Nanobody variants against a ferredoxin from Eubacteriales

The binding site on this target poses a mixed chemical problem. A helix offers acidic and basic side chains close to small greasy patches, and beside it run strands whose exposed surface is partly polar and partly hydrophobic. A binder has to match charges of both signs while still covering the nonpolar surface. The target is a ferredoxin, possibly one domain of a longer protein, and the binder is a nanobody. All structures and binding outcomes below come from a structure prediction model; none is a laboratory measurement.

Target sequence: MKTLAELAEIREKNKNKIALRHGLNNIRIVVGMGTCGIAAGARDVLGTFVDEINGTDLIETVTVTQSGCMGDCENEPVVQIIMPEKETVTYVHMNADKAKEVVSQHIKGGCPVAEYMKK
Starting nanobody: QVQLVESGGGLVQPGGSLRLSCAASGFTIDDYLMYWVRQAPGKGPEWLSHMLSFRPSGKYTDSVKGRFTISRDNAKNTLYLQMNSLKPDDTAVYYCVAVDLQNGNLSYWGQGTQVTVSS

In silico complex, binder last:
């Protein structure tokens, strides 16, 4: 038998849901997807971040997005990591292997990968 | 208005096959990161498979890899999940989810379709 709370939850599922921003723990991974970035492999970088987040509990706290051109073609693919109340970290010359390392060391481990940071 | 409608669920014997459909309206699935998610009784959600518009094929969690295939038909604005070699453990409500990569805080969920695998 369903409780009143469970029935209310079922009614809300009959509406299209808009995912709300998670509180102060929401981490954003932004991949630059301008023409220069795509030519340099930004789609593979984006796909790798999505793959690494899926199948883990990170899917609940990490949002992967794309942006247009970031105006920095020489450094593409460019990735920004945005955490609440922290300075944005910008990574340059990213690829799939580097994306995996950023997820492991920075996203999961809390330690930015200084080697890949924009100088 | 934005809507995702799943269909194709039902009762099937172990070893059987089902094809789930997710018809989208109000937006173009070609622009979205698409997921299949299931929730079995007493368990948390399991994010089974995802498909990016710029990749020819999807990715899968280990529990369904080799048995399930995600696909899309952009002309019909429909996402599919072909499920083969079904097991009792595949019994769940299956949901289609669309994530806007331009606005990662925004996702749409379908109402779900029940799949029951039982002899």
């Amino acid at each position: 038998m369903k409780t009143l709370a469970e029935l209310a939850e079922i009614r809300e599922k009959n509406k299209n849901k808009i995912a709300l921003r998670h509180g102060l723990n929401n981490i954003r991974i932004v991949v630059g997807m301008g023409t220069c970035g795509i030519a340099a492999g930004a789609r593979d970088v984006l796909g790798t971040f999505v793959d690494e987040i899926n199948g883990t509990d990170l899917i609940e706290t990490v949002t992967v997005t794309q942006s247009g051109c970031m105006g920095d073609c020489e450094n593409e693919p460019v990735v920004q990591i945005i955490m609440p109340e922290k300075e944005t970290v910008t990574y340059v010359h990213m690829n799939a292997d580097k994306a995996k390392e950023v997820v492991s060391q920075h996203i999961k481990g809390g330690c930015p990968v200084a080697e890949y940071m924009k100088k | 208005q934005v809507q995702l409608v799943e269909s194709g669920g039902g009762l099937v014997q172990p070893g059987g096959s089902l094809r789930l459909s997710c018809a989208a309206s109000g937006f173009t699935i070609d622009d979205y990161l698409m997921y299949w998610v299931r929730q079995a009784p007493g368990k948390g959600p399991e994010w089974l498979s995802h498909m990016l518009s710029f990749r020819p094929s999807g990715k899968y969690t280990d529990s369904v890899k080799g048995r399930f295939t995600i696909s899309r038909d952009n002309a019909k604005n429909t996402l599919y999940l072909q499920m083969n070699s079904l097991k009792p453990d595949d019994t769940a409500v299956y949901y289609c989810v669309a994530v806007d990569l331009q606005n990662g805080n925004l996702s749409y969920w379908g109402q779900g379709t029940q799949v029951t695998v039982s002899s």

Residues are numbered sequentially along each chain, not by an antibody scheme. In the starting model, CDR2 of the nanobody faces the target helix: Phe54 lies against target Arg43 and Leu46, and Arg55 forms a salt bridge with target Asp51. CDR3 runs beside the strands, where Leu101 pairs backbone to backbone with target Gln66.

The first variant combines F54L and R55G in CDR2 with G104I and Y108H in CDR3. It is predicted to bind far more weakly, so the start remains the current lead. Before the change, Phe54 and Arg55 make the helix contacts just described, while Gly104 sits lightly near target Thr63 and Thr65, and Tyr108 near Asn16 and Lys17. The new complex has no reliable placement, so its contacts cannot be read. Losing the positive charge opposite Asp51 may contribute, but the four substitutions are not separated.

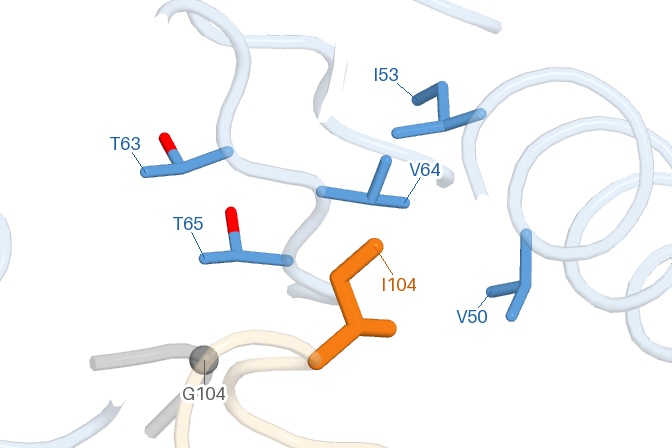
G104I in close-up, with the old side chain in gray, the new one in orange and target residues Val50, Ile53, Thr63, Val64 and Thr65 in blue. In every panel, a dashed line is a polar contact in that particular model; the text follows the consensus of the predictions, so the two can differ.

The next variant carries D31H in CDR1 and G104A and L106V in CDR3. It is predicted to bind more tightly and becomes the current lead. Position 31 has no steady target contact before or after. Ala104 adds light contact with target Arg21 and Val64, whereas Val106 gives up Leu106's contact with Ile18. The pose also shifts, bringing Leu52 to target Gly47 and Gln102 to Gln66. The contacts do not show which substitution matters.

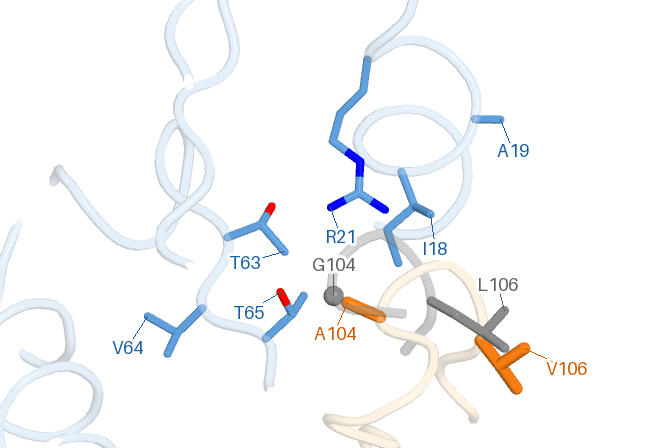
G104A and L106V, shown with target residues Ile18, Ala19, Arg21, Thr63, Val64 and Thr65.

Four CDR2 substitutions come together next: H50N, L52N, R55A and K59A. They are computed to be strongly unfavorable, and the lead stands. In that lead, His50 hydrogen-bonds to target Asp51 and Asn54, Leu52 covers Gly47 and Val50, and both Arg55 and Lys59 form salt bridges with Asp51. The variant cannot be placed with confidence. Removing two positive charges that face an acid is a plausible cause, though not an isolated one.

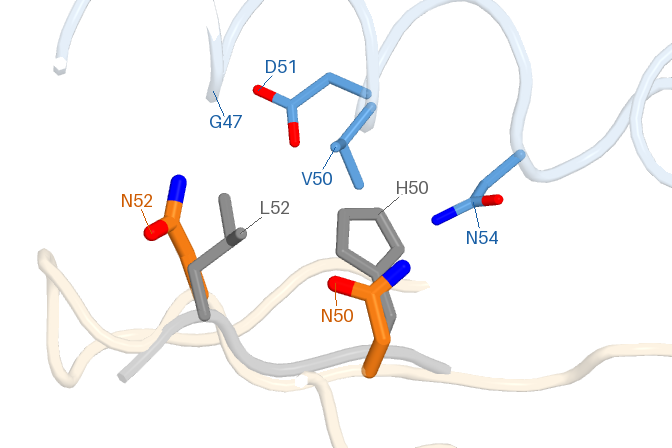
L52N and H50N, laid onto the earlier design's pose, with target residues Gly47, Val50, Asp51 and Asn54.

I29S in CDR1 is then combined with V99I, Q102E and N105D in CDR3. This variant is predicted to improve binding, and all four changes are carried forward. Position 29 touches nothing on the target either way. Ile99 gains contact with target Arg21, and Glu102 keeps its place against Gln66 while adding a hydrogen bond. Asn105 hydrogen-bonds to Arg21; Asp105 instead pairs with it through the backbone and forms a salt bridge with Arg28. That new charge pair probably helps, but the pose shifts too, and His31 now reaches target Met33, Arg43 and Gln66.

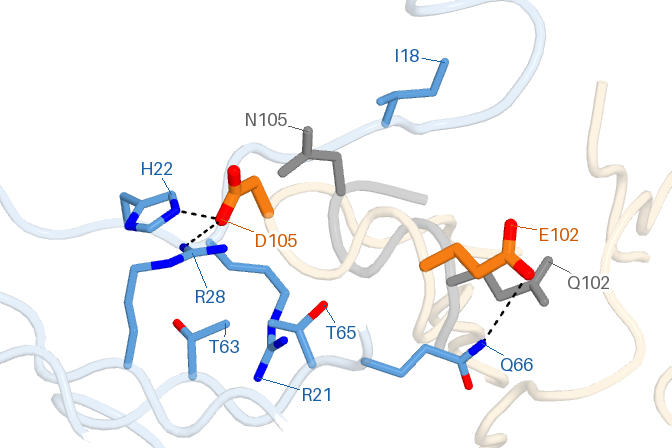
N105D and Q102E, with target residues Ile18, Arg21, His22, Arg28, Thr63, Thr65 and Gln66.

Y35F, in CDR1, is a single substitution, and it is predicted to leave binding about the same. The lead is kept. Tyr35 hydrogen-bonds to target Asn54 and touches Ile59, while Phe35 makes no steady contact. The lost contacts would suggest a penalty, so they do not explain the result.

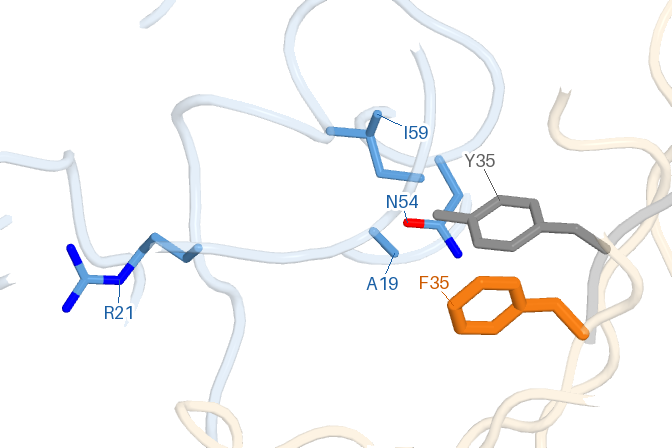
Y35F, with target residues Ala19, Arg21, Asn54 and Ile59.

The following variant joins Y35H with L101Q, D105T and S107F in CDR3. It is expected to hurt binding and is set aside. His35 keeps the hydrogen bond to target Asn54 but leaves Ile59. Gln101 retains the backbone bonds to Thr65 and Gln66 and loses contact with Leu46. Thr105 drops the salt bridge with Arg28, and Phe107 pairs with Leu20 where Ser107 pairs with Ala19. His31 also loses its contacts. The missing acid opposite Arg28 is one likely factor among several.

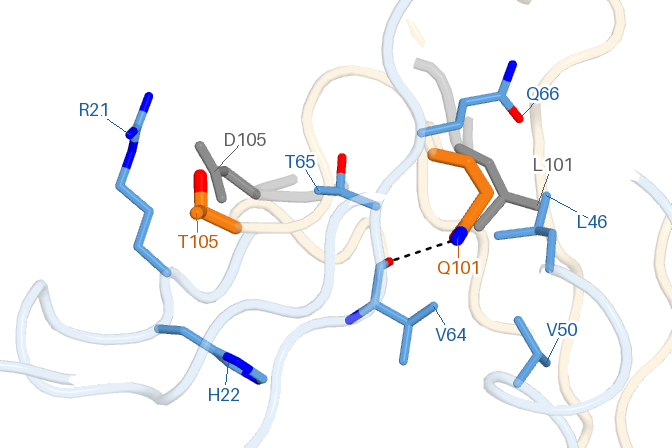
L101Q and D105T, with target residues Arg21, His22, Leu46, Val50, Val64, Thr65 and Gln66.

L33V is a lone CDR1 substitution. It is computed to be favorable and gives a new current lead. Leu33 rests on target Val50; Val33 touches Val50 and Asn54 only lightly. Around it, His50 regains a hydrogen bond to Asn54 and Leu101 reaches Val50, while His31 leaves Met33. The smaller side chain may let its neighbors sit better.

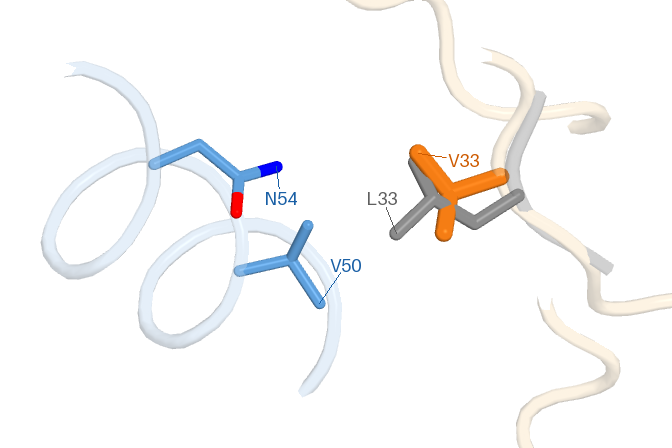
L33V, with target residues Val50 and Asn54.

Next come H31F, F54D, L101I and S107W together. The set is predicted to impair binding severely, so the lead is unchanged. Phe31 loses His31's hydrogen bonds to target Arg43 and Gln66. Asp54 keeps only slight contact with Arg43, giving up Leu46 and Gly47. Ile101 holds its backbone bonds but leaves Val50, and Trp107 moves from Ala19 and Arg21 to Leu20 and His22. At position 54, an acid near Arg43 apparently does not make up for the lost aromatic surface, although the pose shifts and the effects are mixed.

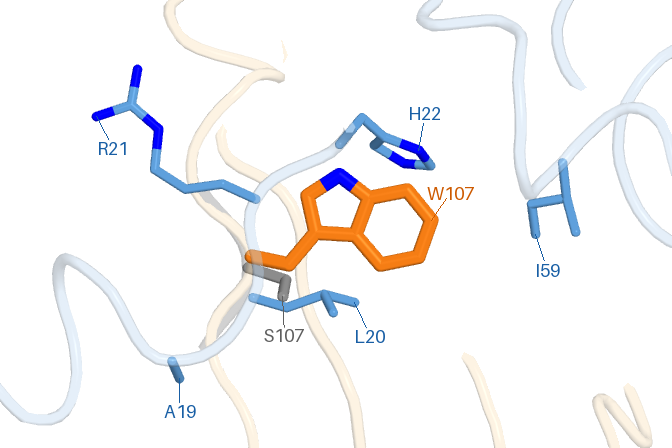
S107W, with target residues Ala19, Leu20, Arg21, His22 and Ile59.

H50T, F54L and D105P form the next variant, which is predicted to bind far more weakly. The lead holds. There, His50 bonds to target Asp51 and Asn54, Phe54 covers Arg43, Leu46 and Gly47, and Asp105 engages Arg21 and Arg28. No dependable pose emerges for the variant. Proline cannot supply the negative charge that Asp105 presents to Arg28, which may be part of the loss.

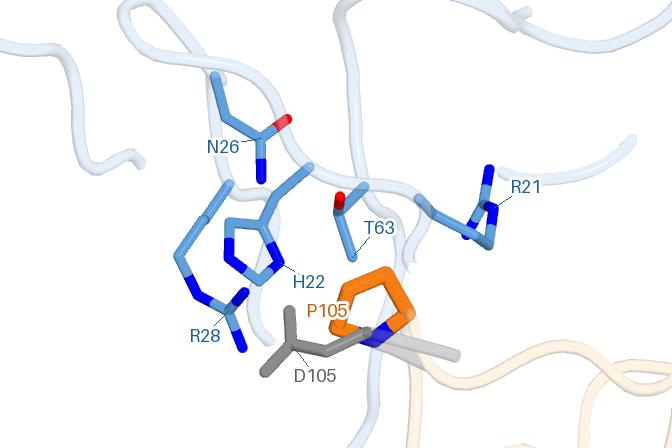
D105P, laid onto the earlier design's pose, with target residues Arg21, His22, Asn26, Arg28 and Thr63.

I99W changes one CDR3 residue and is expected to hurt; the lead stays. Ile99 sits against target Arg21, and Trp99 finds no steady contact. Ala104, Asp105 and Ser107 lose their contacts with Arg21 as well. The larger side chain probably fits poorly here.

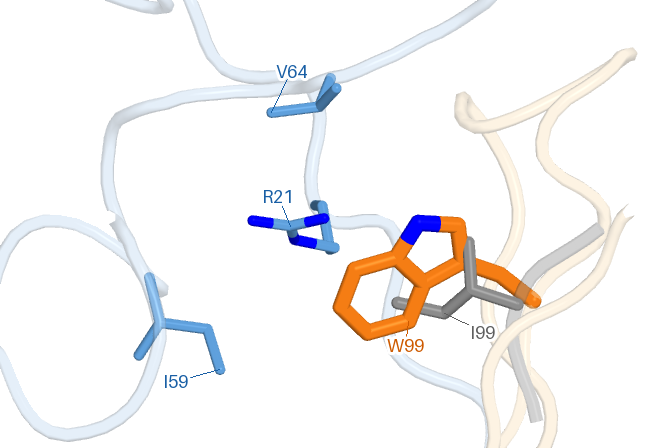
I99W, with target residues Arg21, Ile59 and Val64.

Another four-part variant contains F54I, I99F, D105W and Y108Q. It is computed to be highly unfavorable and is not carried forward. The lead has Phe54 on the target helix, Ile99 on Arg21, Asp105 bridging to Arg28, and Tyr108 against Ile18. The new arrangement is too uncertain to interpret. Replacing an acid with bulky, neutral tryptophan may be costly beside Arg28, but nothing here isolates it.

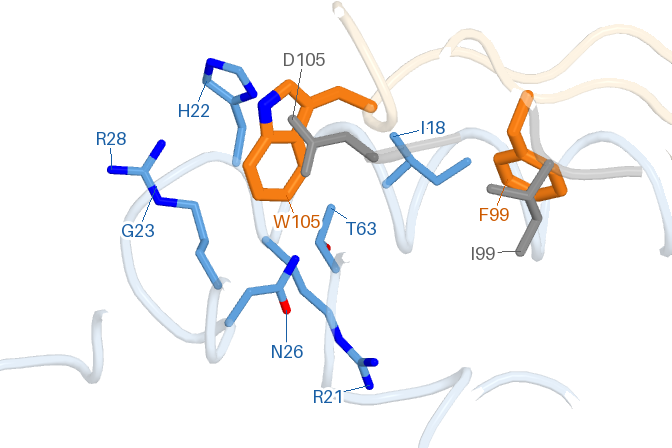
D105W and I99F, with target residues Ile18, Arg21, His22, Gly23, Asn26, Arg28 and Thr63.

F54Q stands alone in CDR2. It is predicted to weaken binding, leaving the lead in place. Phe54 covers target Arg43, Leu46 and Gly47, whereas Gln54 has no steady contact. Arg55 loses a hydrogen bond to Thr48, and Lys59 gains a salt bridge with Glu52. Glutamine likely cannot replace the nonpolar aromatic surface.

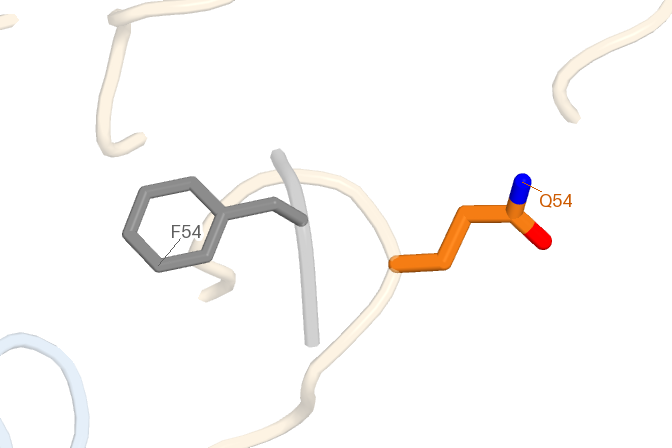
F54Q, with the old binder laid onto the new pose; no target residue is close enough to be drawn.

E102G, N103I, D105I and V106Q all fall in CDR3. Together they are predicted to impair binding by a large margin, and the lead remains. Gly102 loses the hydrogen bond to target Gln66, Ile103 loses a slight contact with Thr65, and Gln106 leaves Ile18. Ile105 exchanges the Arg28 salt bridge for a faint touch on His22. A nonpolar side chain cannot answer Arg28's charge, which probably counts against this group.

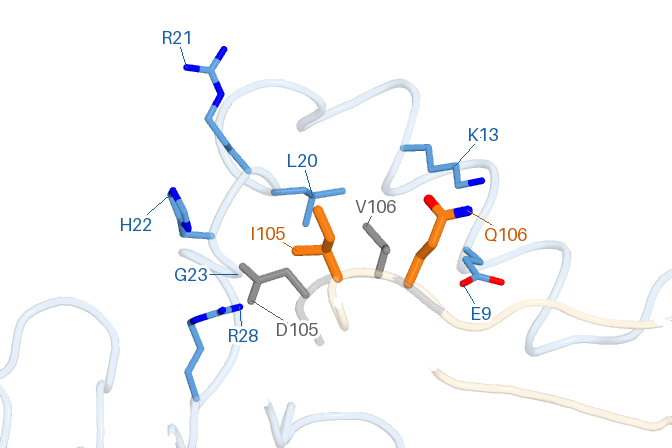
D105I and V106Q, with target residues Glu9, Lys13, Leu20, Arg21, His22, Gly23 and Arg28.

L52R and R55W in CDR2 are paired with L101Q in CDR3. The combination is expected to hurt badly and is dropped. Arg52 keeps target Gly47 but loses Val50. Trp55 moves onto Arg43, abandoning the salt bridges of Arg55 with Asp44 and Asp51 and its hydrogen bonds to Thr48 and the backbones of Asp44 and Gly47. Gln101 keeps its backbone bonds and leaves Leu46 and Val50. Loss of the positive charge at 55 is a likely contributor.

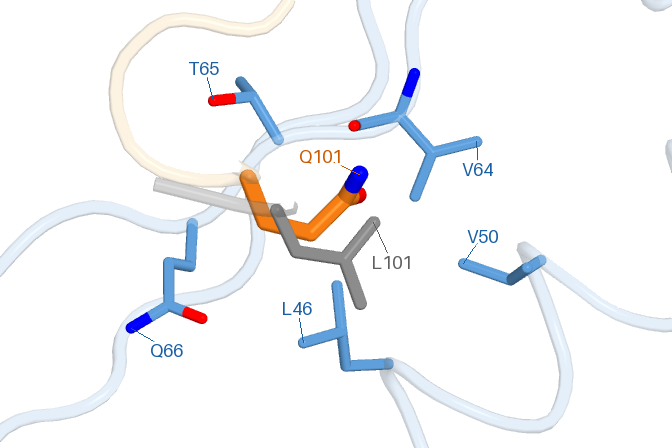
L101Q, with target residues Leu46, Val50, Val64, Thr65 and Gln66.

H31D, I99V, A104G and D105G make up the next variant, which is predicted to bind more weakly than the lead. Asp31 does form a salt bridge with target Arg43. Yet Val99 loses Arg21, Gly104 loses a backbone bond to Arg21, and Gly105 loses the Arg28 salt bridge. The gain of one charge pair apparently does not offset the other changes.

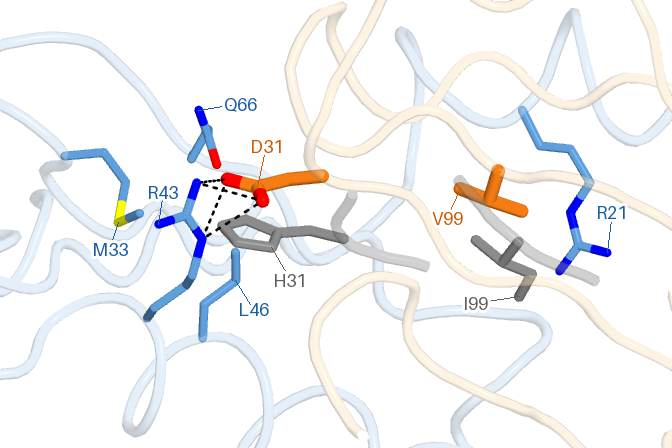
H31D and I99V, with target residues Arg21, Met33, Arg43, Leu46 and Gln66.

V106L, in CDR3, is predicted to make no real difference, so the lead is retained. Both side chains rest on target Ile18, and Leu106 also reaches Leu20. Either nonpolar residue seems to serve, and the added contact brings no predicted gain.

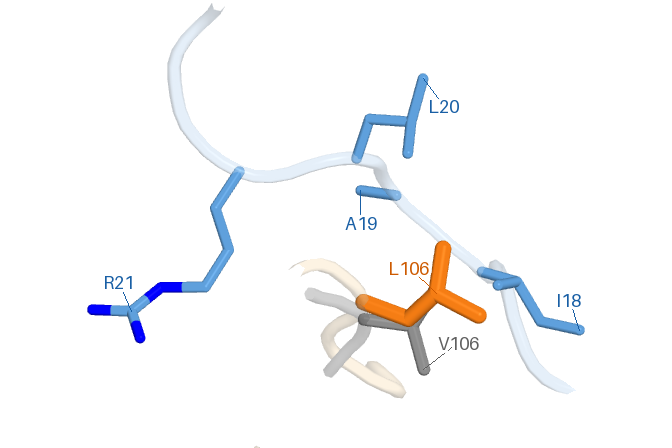
V106L, with target residues Ile18, Ala19, Leu20 and Arg21.

The best design is therefore the one completed by L33V. It differs from the start by I29S, D31H, L33V, V99I, Q102E, G104A, N105D and L106V, and is predicted to bind far more tightly.

Final nanobody: QVQLVESGGGLVQPGGSLRLSCAASGFTSDHYVMYWVRQAPGKGPEWLSHMLSFRPSGKYTDSVKGRFTISRDNAKNTLYLQMNSLKPDDTAVYYCVAIDLENADVSYWGQGTQVTVSS

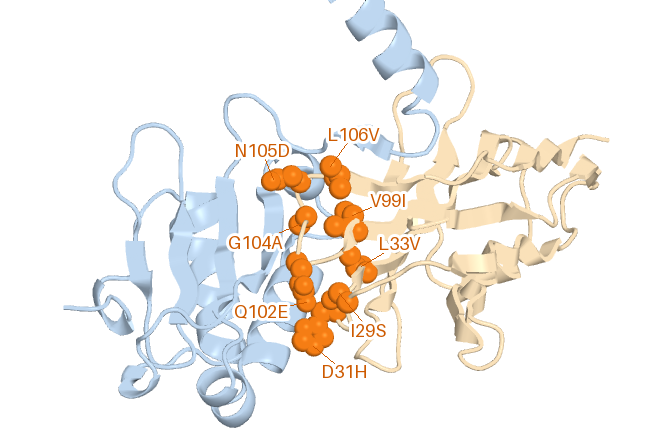
The whole final complex, with the target in pale blue, the binder in pale orange and the side chains that differ from the start as orange spheres.

What the predictions favor is a binder that divides its chemistry between two surfaces. Against the target helix, position 54 favors phenylalanine over Arg43, Leu46 and Gly47: glutamine alone is worse, and leucine, isoleucine and aspartate appear only in failing groups. Arginine at 55 suits the acids Asp44 and Asp51; every replacement falls in a variant predicted to be far worse, though never by itself. His50, Leu52 and Lys59 also look worth keeping, with the same caution. At 33, valine is favored over leucine by a direct comparison.

Along the strands, position 105 favors an acid facing Arg28. Aspartate arrives in an improving group, and threonine, proline, tryptophan, isoleucine and glycine all occur in losing ones. Position 99 suits isoleucine near Arg21; tryptophan alone is worse. Leu101, with its nonpolar contacts to Leu46 and Val50, is best left alone, since both glutamine and isoleucine appear only in losing combinations. Position 106 accepts valine or leucine, and position 35 tolerates phenylalanine. The main things to avoid are losing the charges at 55 and 105, trading away the aromatic ring at 54, and placing a bulky aromatic at 99.